# Side-chain changes in a minibinder against a Pedobacter NTF2 family protein

The target was a protein of the nuclear transport factor 2 (NTF2) family from Pedobacter, possibly a single domain of it.

Target sequence: MTPNEQLINKFYTAFAHSDFKTMQESYADDAIFNDPVFGNLNADQVRAMWQMLISRGKDLKIEFGQIEQQDEEKVTAIWKASYLFTATGKKVINNVKSSFEIKEGKITNQTDEFDFKKWAKQAFGFGGWLLGGTRNFKEKVGEQARKNLMGFMKKISQP

The binding site drew on helices, strands and loops. It mixed aromatic side chains, including Phe85, Phe124, Phe126 and Phe137, with the positive charges of Arg56, Lys90 and Lys140. The starting design, a 63-residue minibinder, met this surface mainly through its N-terminal loop and its first and third helices.

Starting binder sequence: VYEFKGNYRAFLKSILKDLPEEQQEMVKKMGREIKNGENPEKYAKYSDEVKEEIIDHGELLLE

Predicted complex (target, then binder):
């Protein structure tokens, strides 16, 4: 493994062991993140997001592999999150492809890709099947996710 | 949306209300028919869990 592949291996190993602090330390302070649900996040937001997901996750299991350096700064990986979506009581298995840009041993850019419609169908059941392909549903899910994240960040901040 | 904090029923209702009217009427009709045992052969392919979800979604549209 290259040093950058070792960083990403450490990142997902930490995720699989609920070690959100190691995950948070992997980001540069100017990092940016994107996925289909949370949209665009800055470094403080993505750090808080992993902490929130680990802290609030039910039956969370992380599996990962295919950590591959694509060029001097870019690493890709595939991972799977299995968990209980507590709002509906439904089990979700979400397959994600992550693309990282890494500079000076820190993540500066991360893009996560997954099939939002497939995720929605699992998480919301009949409603996800009916609504999961609509732009309005995706937008409102994203709005709720970002509200949850902002509330979590406020909760964990110290005056 | 890993953990949904908030009023899930209100969220779901708002999304259902944004559907085209024809789709809203379809969901209400399906929910009513399943609940009342009407046209049971039409719904035989759905699990009991899915049938309960269809009933619940139809009822949300009537609130």
């Amino acid at each position: 493994m290259t040093p950058n592949e070792q960083l990403i291996n450490k990142f997902y190993t930490a995720f699989a062991h609920s070690d959100f602090k190691t995950m948070q330390e992997s980001y540069a302070d100017d990092a940016i993140f994107n996925d289909p649900v949370f949209g665009n996040l800055n470094a403080d937001q993505v750090r808080a997001m992993w902490q929130m997901l680990i802290s609030r996750g039910k039956d969370l299991k992380i599996e990962f592999g295919q950590i591959e350096q694509q060029d001097e700064e870019k690493v890709t990986a595939i991972w799977k999150a299995s968990y209980l979506f507590t709002a509906t009581g439904k089990k979700v298995i979400n397959n994600v492809k992550s693309s990282f840009e890494i500079k000076e041993g820190k993540i500066t850019n991360q893009t996560d890709e997954f099939d939002f419609k497939k995720w929605a169908k699992q998480a919301f059941g009949f409603g996800g099947w009916l609504l999961g392909g609509t732009r309005n549903f995706k937008e409102k899910v994203g709005e709720q996710a970002r509200k949850n994240l902002m509330g979590f960040m406020k909760k964990i901040s110290q005056p | 949306v890993y953990e949904f904090k908030g009023n899930y029923r209100a969220f779901l209702k708002s999304i259902l209300k944004d559907l085209p009217e024809e789709q809203q009427e379809m969901v209400k009709k399906m929910g009513r028919e399943i609940k009342n045992g009407e046209n049971p052969e039409k719904y035989a392919k759905y699990s009991d869990e899915v049938k309960e979800e269809i009933i619940d979604h139809g009822e949300l549209l009537l609130e």

Nobody measured binding here, and every structure and outcome came from a computational prediction. Each mutant was made from the best design so far, the incumbent, and compared with it.

1. We begin with E53W, in the binder's third helix. Glu53 formed a salt bridge with target Lys90 and lay against target Phe126, hydrogen-bonding to its backbone. The predicted outcome was a far looser binder than the incumbent. Trp53 could not be placed with confidence, so its contacts were unknown. A bulky, neutral indole cannot form a salt bridge, and losing the carboxylate was a plausible cause. The starting design stayed.

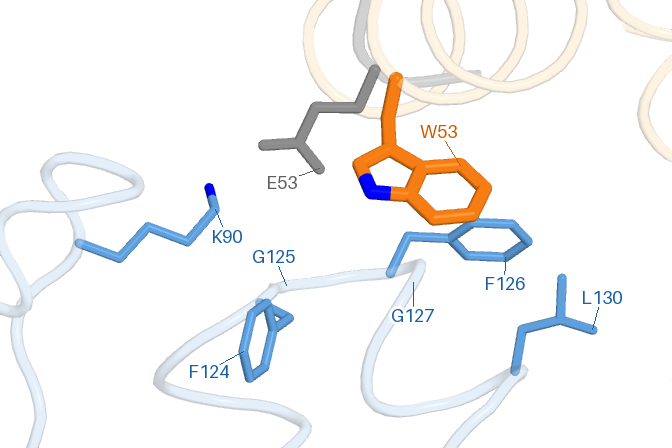
E53W beside target Lys90 and Phe126, with the old side chain in gray, the new one in orange and target residues in blue. In every panel, a dashed line is a polar contact in that particular model; the text counts only contacts that most of the models share.

2. Next door, I54F put an aromatic ring in place of binder Ile54, which rested on target Phe126. Against the incumbent, the prediction was weaker binding. No reliable pose emerged for Phe54. Two phenyl rings can stack well, but perhaps this position lacked the room or the angle for it. Isoleucine was kept.

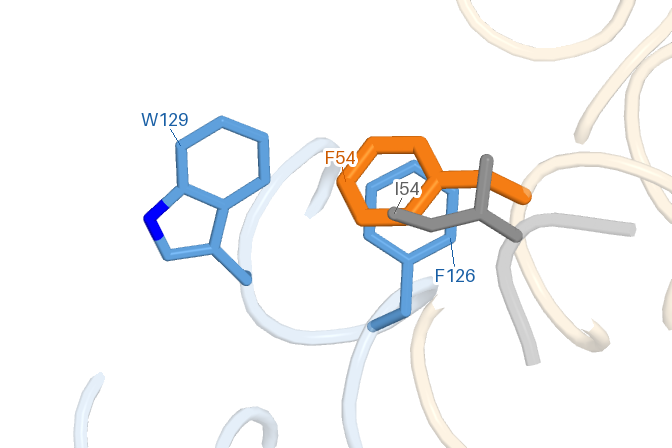
I54F with target Phe126 and Trp129.

3. E53Y replaced binder Glu53, the partner of target Lys90 and Phe126, with tyrosine. Judged against the incumbent, it conferred greatly diminished binding in the prediction. The placement of Tyr53 was uncertain. Its hydroxyl can hydrogen-bond, but an uncharged group on a large ring was apparently no substitute for the acid, and the mutation was dropped.

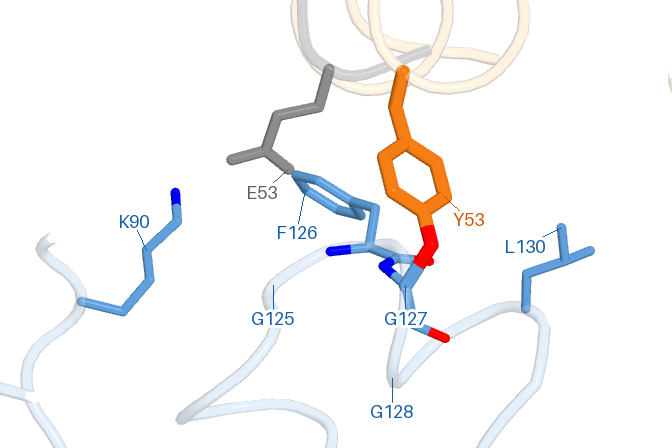
E53Y near target Lys90, Phe126 and Gly127.

4. I54V trimmed one carbon from binder Ile54, where it met target Phe126. With this mutation, the binder likely ranked alongside the incumbent. Valine still reached Phe126, which suggested that the extra carbon contributed little. The incumbent remained in place.

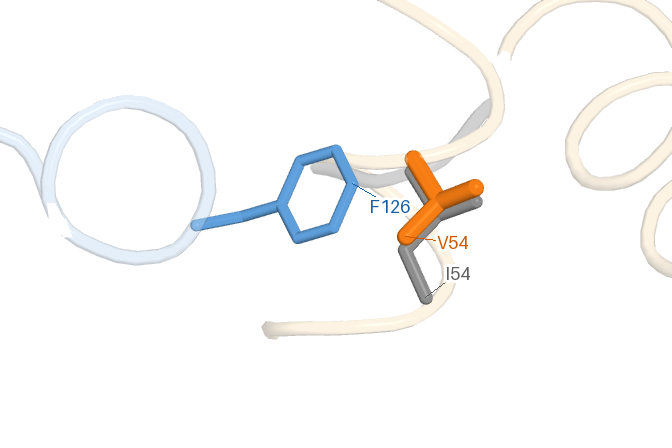
I54V next to target Phe126.

5. E53K reversed the charge of binder Glu53, which paired with target Lys90 and bonded to the backbone of target Phe126. What this did to the binder was to lower its predicted affinity sharply. There was no trustworthy pose to inspect, but lysine would be expected to turn the attraction to Lys90 into repulsion. Since the neutral aromatics had also fared badly, the missing acid was probably much of the problem. Glu53 stayed.

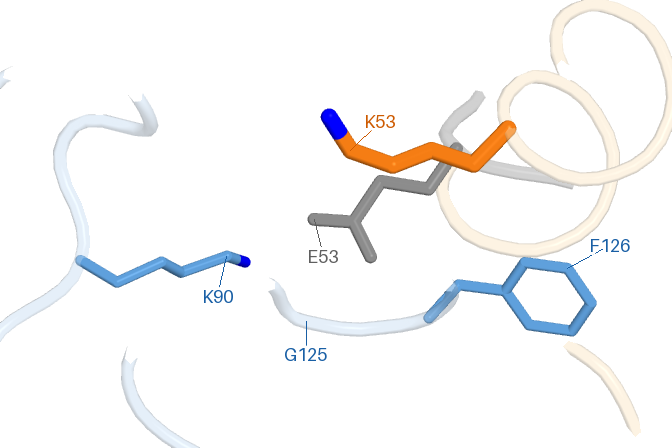
E53K with target Lys90, Gly125 and Phe126.

6. E3N put a shorter, neutral side chain in the binder's N-terminal loop, where Glu3 only grazed target Arg56, Thr86 and Asn148. This mutant was predicted to bind the target better. Asn3 hydrogen-bonded to the backbone of target Leu84 and Thr86 and to the Thr86 side chain, and it settled against Phe85. Nearby, binder Val1 gained contact with target Leu60, and binder Tyr2 gained a hydrogen bond to target Asn148. An amide can both donate and accept hydrogen bonds, which probably suited this stretch of backbone and helped seat the loop. The E3N mutant became the incumbent.

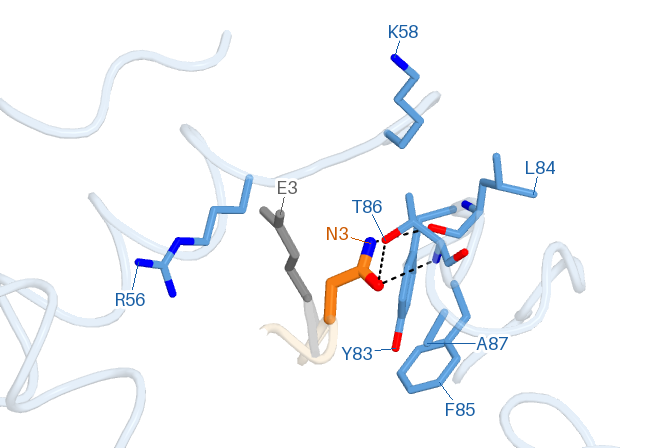
E3N beside target Arg56, Leu84, Phe85 and Thr86.

7. N3F exchanged the binder's new Asn3, with its contacts along target Leu84, Phe85 and Thr86, for a hydrophobic ring. The computed result was a looser binder than the incumbent. Phe3 turned to target Leu53, Gly57 and Tyr83, while binder Tyr2 picked up Phe85. The added nonpolar contact apparently did not repay the lost hydrogen bonds, and Asn3 was retained.

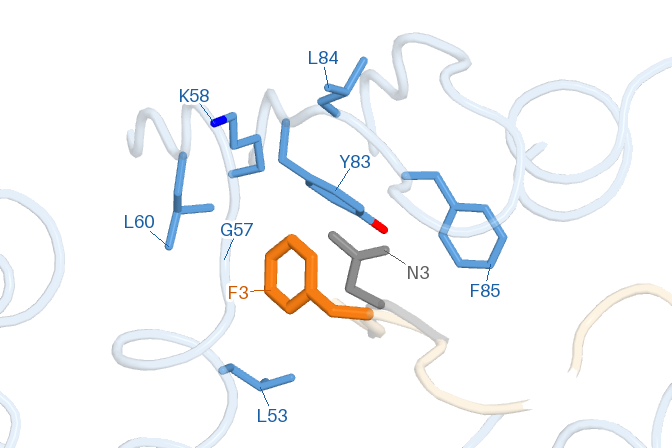
N3F among target Leu53, Gly57, Tyr83 and Phe85.

8. I54M placed a flexible, unbranched side chain where binder Ile54 touched target Phe126. Mutant and incumbent came out about equivalent in predicted binding. Methionine made the same contact, so the position seemed to accept several aliphatic shapes, although it had not taken the rigid ring. The mutation was not carried forward.

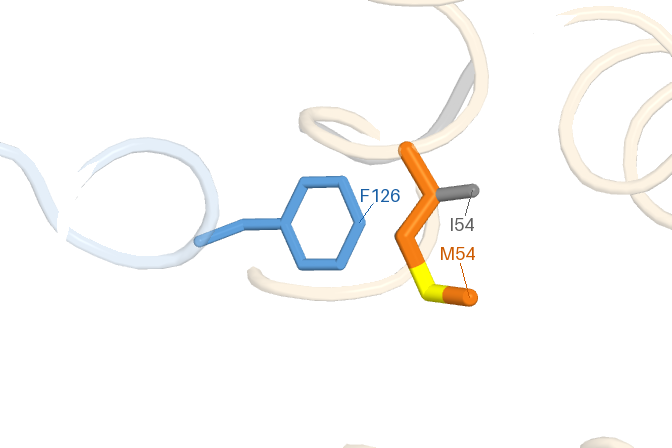
I54M next to target Phe126.

9. L12M lay in the binder's first helix, where Leu12 just brushed target Leu131. Judged against the incumbent, it conferred essentially no change in modelled binding. Met12 reached target Phe124, but binder Asp18 lost its salt bridge to target Lys140, and binder His57 lost its hydrogen bond to the backbone of target Gly127. The gain and the losses may have cancelled. The incumbent stood.

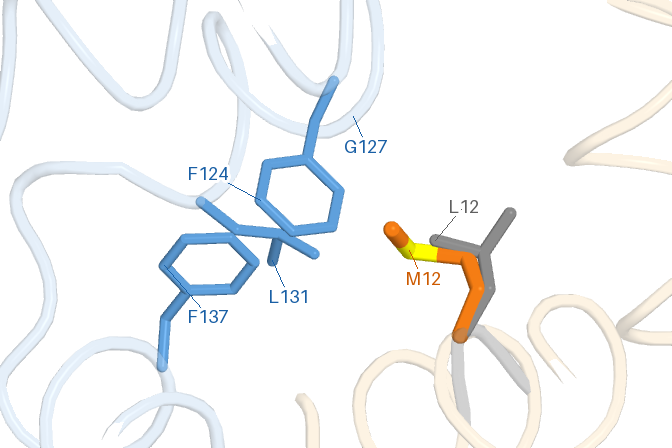
L12M with target Phe124, Gly127, Leu131 and Phe137.

10. F4R introduced a positive charge at binder Phe4, whose ring sat against target Phe85, Ala87 and Gln144. With F4R, the binder likely ranked far below the incumbent. Arg4 found no lasting contact, and its neighbors changed partners. Binder Val1 left target Leu60, Trp79 and Tyr83 and made a backbone hydrogen bond to Asn148, while binder Tyr2 picked up target Ala87 and Gln144. The phenyl ring probably helped hold the whole loop in register, and it was kept.

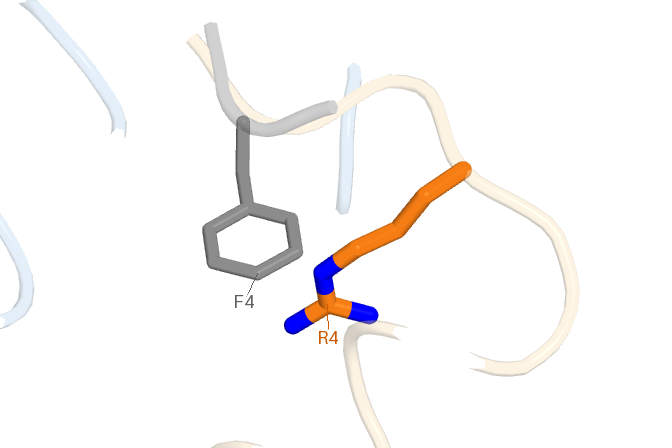
F4R, with the old binder laid onto the new pose and no target residue near enough to be drawn.

11. E53D shortened binder Glu53 by one carbon, preserving the acid that engaged target Lys90 and the Phe126 backbone. Its effect was to lower the predicted affinity, though less severely than the other mutations at this position. Asp53 retained the salt bridge, the hydrogen bond and the packing, so the contacts did not explain the loss. The shorter reach may have made their geometry less favorable. Glutamate stayed.

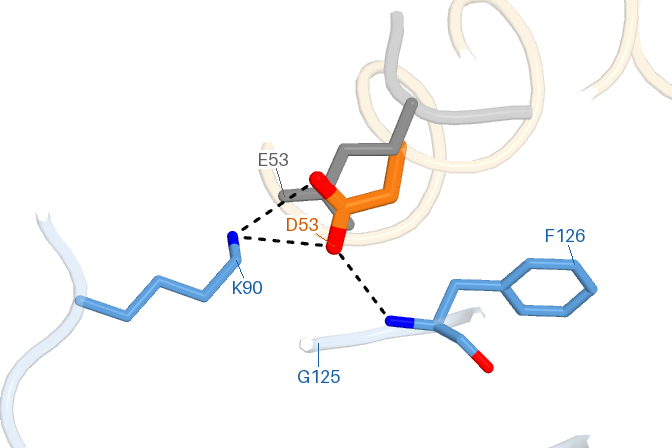
E53D beside target Lys90, Gly125 and Phe126.

12. Y2D put a small acid in place of binder Tyr2. The tyrosine nestled among target Val37, Phe38, Trp119, Ala145 and Asn148, hydrogen-bonded to Asn148, and bonded through its backbone to Tyr83. This mutant bound far worse, according to the prediction. Asp2 only skimmed target Gln144 and Asn148, and the pose shifted. Binder Val1 lost target Leu60, Trp79 and Tyr83, although binder Phe11 gained target Phe137. Aspartate was presumably too short and too polar for this largely hydrophobic pocket, and it was discarded.

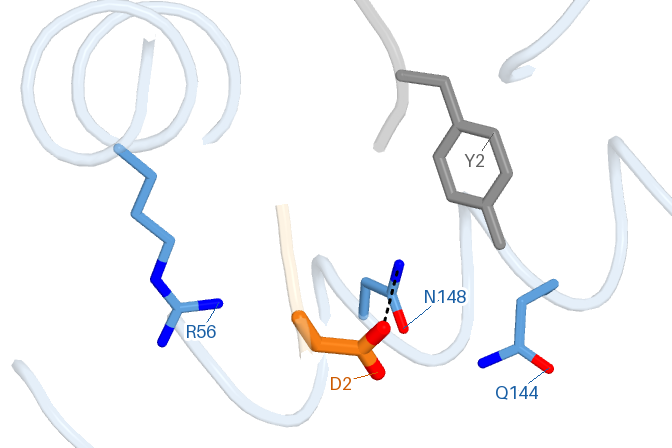
Y2D with target Arg56, Gln144 and Asn148, the old binder laid onto the new pose.

13. F4M and S14W came together. Binder Phe4 contacted target Phe85, Ala87 and Gln144, while Ser14, in the first helix, hardly reached target Lys140. The double mutant was predicted to be looser than the incumbent. Met4 kept Phe85 and Gln144 but traded Ala87 for Phe124, and Trp14 lay against Lys140. Binder Lys5 also came near the like charge of target Lys155. Loss of the ring at position 4 could have been responsible, but neither mutation was tested alone, so the blame could not be assigned. Both were dropped.

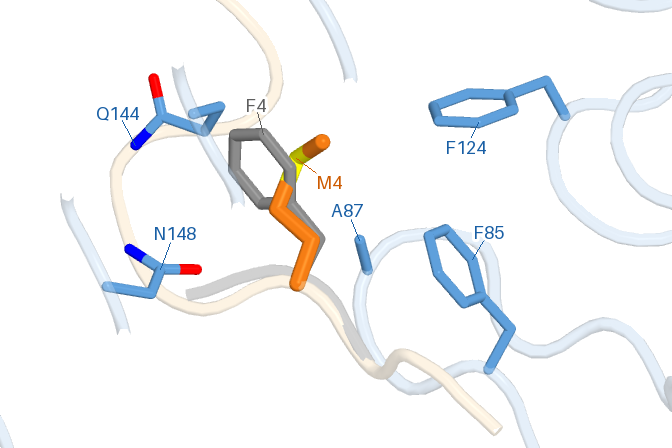
F4M among target Phe85, Ala87, Phe124 and Gln144.

14. K5D reversed the charge of binder Lys5, a loop residue that sat close to the positive target Arg56 and made a backbone hydrogen bond to target Asn148. Set against the incumbent, its computed binding was about equivalent. Asp5 formed a salt bridge with Arg56, its backbone bonded to both Gln144 and Asn148, and binder Tyr2 gained target Val141. These contacts left the flat result unexplained, although a charge pair can yield little when water competes for both partners. Lys5 remained.

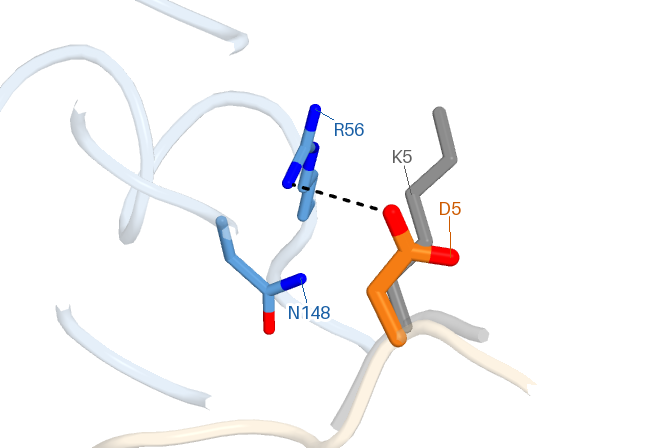
K5D with target Arg56 and Asn148.

15. Y2M offered a flexible, nonpolar side chain where binder Tyr2 lay among target Val37, Phe38, Trp119 and Ala145 and hydrogen-bonded to Asn148. Judged against the incumbent, it conferred much diminished predicted binding. Met2 made only glancing contact with target Leu53, Tyr83 and Phe85. As with Y2D, binder Val1 lost target Leu60, Trp79 and Tyr83 while binder Phe11 gained Phe137. Hydrophobicity alone therefore seemed insufficient, and the pocket probably needed the ring, the hydroxyl or both. Tyr2 was kept.

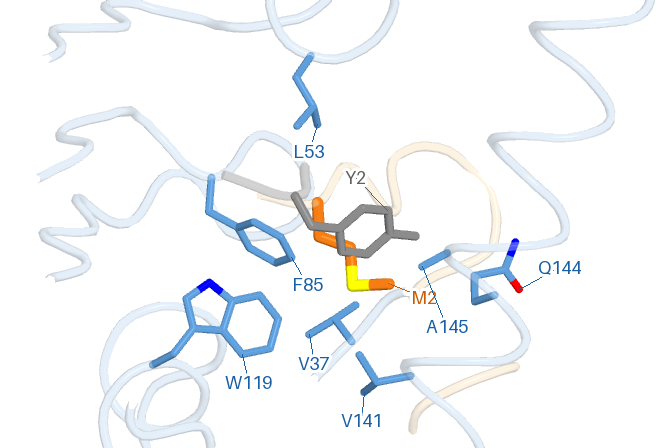
Y2M among target Val37, Leu53, Phe85 and Trp119.

16. V1M was combined with L12M. At the binder's tip, Val1 touched target Leu53, Leu60, Trp79 and Tyr83, and in the first helix Leu12 lightly met target Leu131. With this pair, the binder likely ranked above the incumbent. Met1 kept Leu53, Leu60 and Tyr83, gave up Trp79, and reached target Phe15 and Ala81. Met12 again met target Phe124, binder Tyr2 gained target Val141, and binder His57 lost its hydrogen bond to target Gly127. Because L12M alone had changed little in the same incumbent, the gain probably came from Met1 filling a hydrophobic pocket more fully, though the two might have cooperated. Both mutations were carried forward.

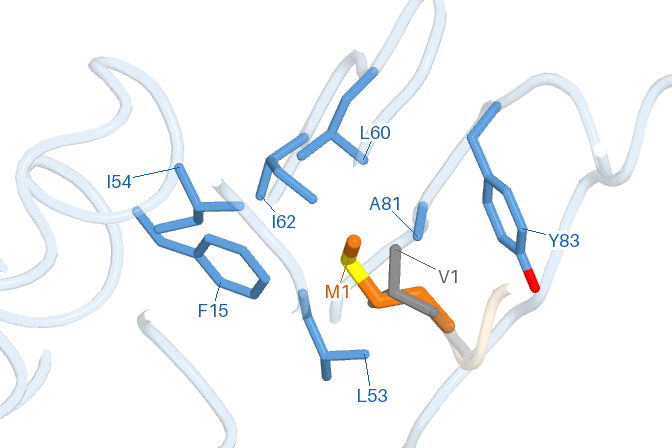
V1M among target Phe15, Leu53, Leu60, Ala81 and Tyr83.

17. I15A cut back binder Ile15, which leaned from the first helix onto target Leu131, Phe137 and Lys140. What this did was to raise the predicted affinity. Ala15 retained only Phe137, but its neighbors made new contacts: binder Phe11 with target Phe137, Met12 with target Gly127, and Ser14, by a hydrogen bond, with target Lys140. Binder Asp18 lost its hydrogen bond to target Asn136. The smaller side chain may have let the helix settle more closely, and alanine's preference for helices could also have helped. This mutant became the incumbent.

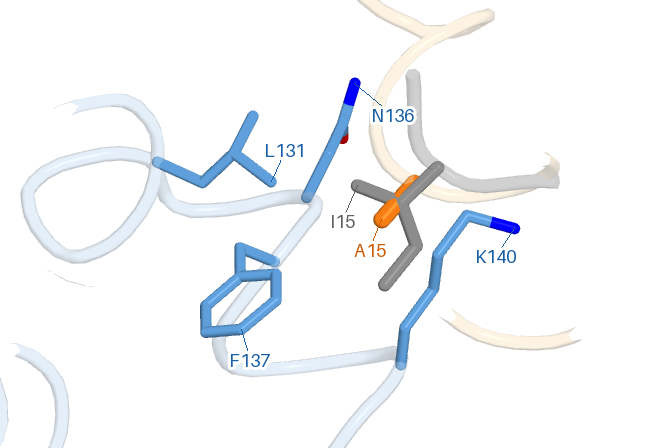
I15A beside target Leu131, Asn136, Phe137 and Lys140.

The best design of the series thus carried V1M, E3N, L12M and I15A. It was predicted to bind far better than the starting design, and its interface was modelled with confidence.

Final binder sequence: MYNFKGNYRAFMKSALKDLPEEQQEMVKKMGREIKNGENPEKYAKYSDEVKEEIIDHGELLLE

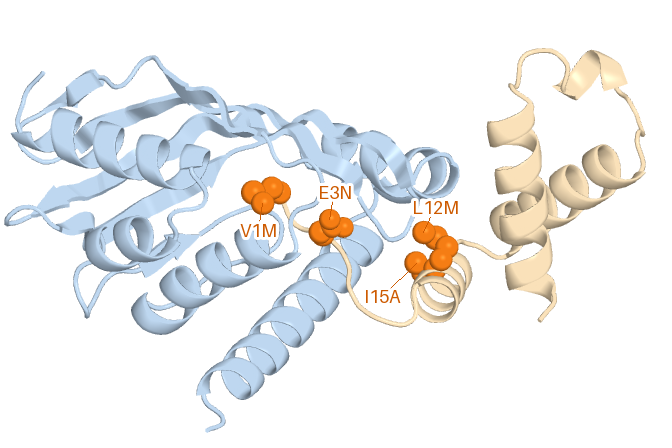
The whole final complex, with the target in pale blue, the binder in pale orange and the side chains that differ from the start as orange spheres.

So what did this target want from a binder? The predictions favored a closely fitted N-terminal loop. That meant a long hydrophobic side chain at binder position 1, reaching toward target Phe15 and Ala81, and tyrosine at position 2, in the pocket lined by target Phe38 and Trp119. It also meant asparagine at position 3, bonding to the backbone of target Leu84 and Thr86, and phenylalanine at position 4, against target Phe85. Either charge was tolerated at position 5.

Along the binder's first helix, the favored design laid Phe11 and Met12 against target Phe124, with a small residue at position 15 and the polar Ser14 and Asp18 meeting target Lys140. In the third helix, the predictions preferred glutamate at position 53, spanning target Lys90 and the Phe126 backbone, beside isoleucine, valine or methionine at position 54.

They argued against giving up the rings at binder positions 2 and 4, against adding phenylalanine at positions 3 or 54, and against making position 53 aromatic, positive or even one carbon shorter.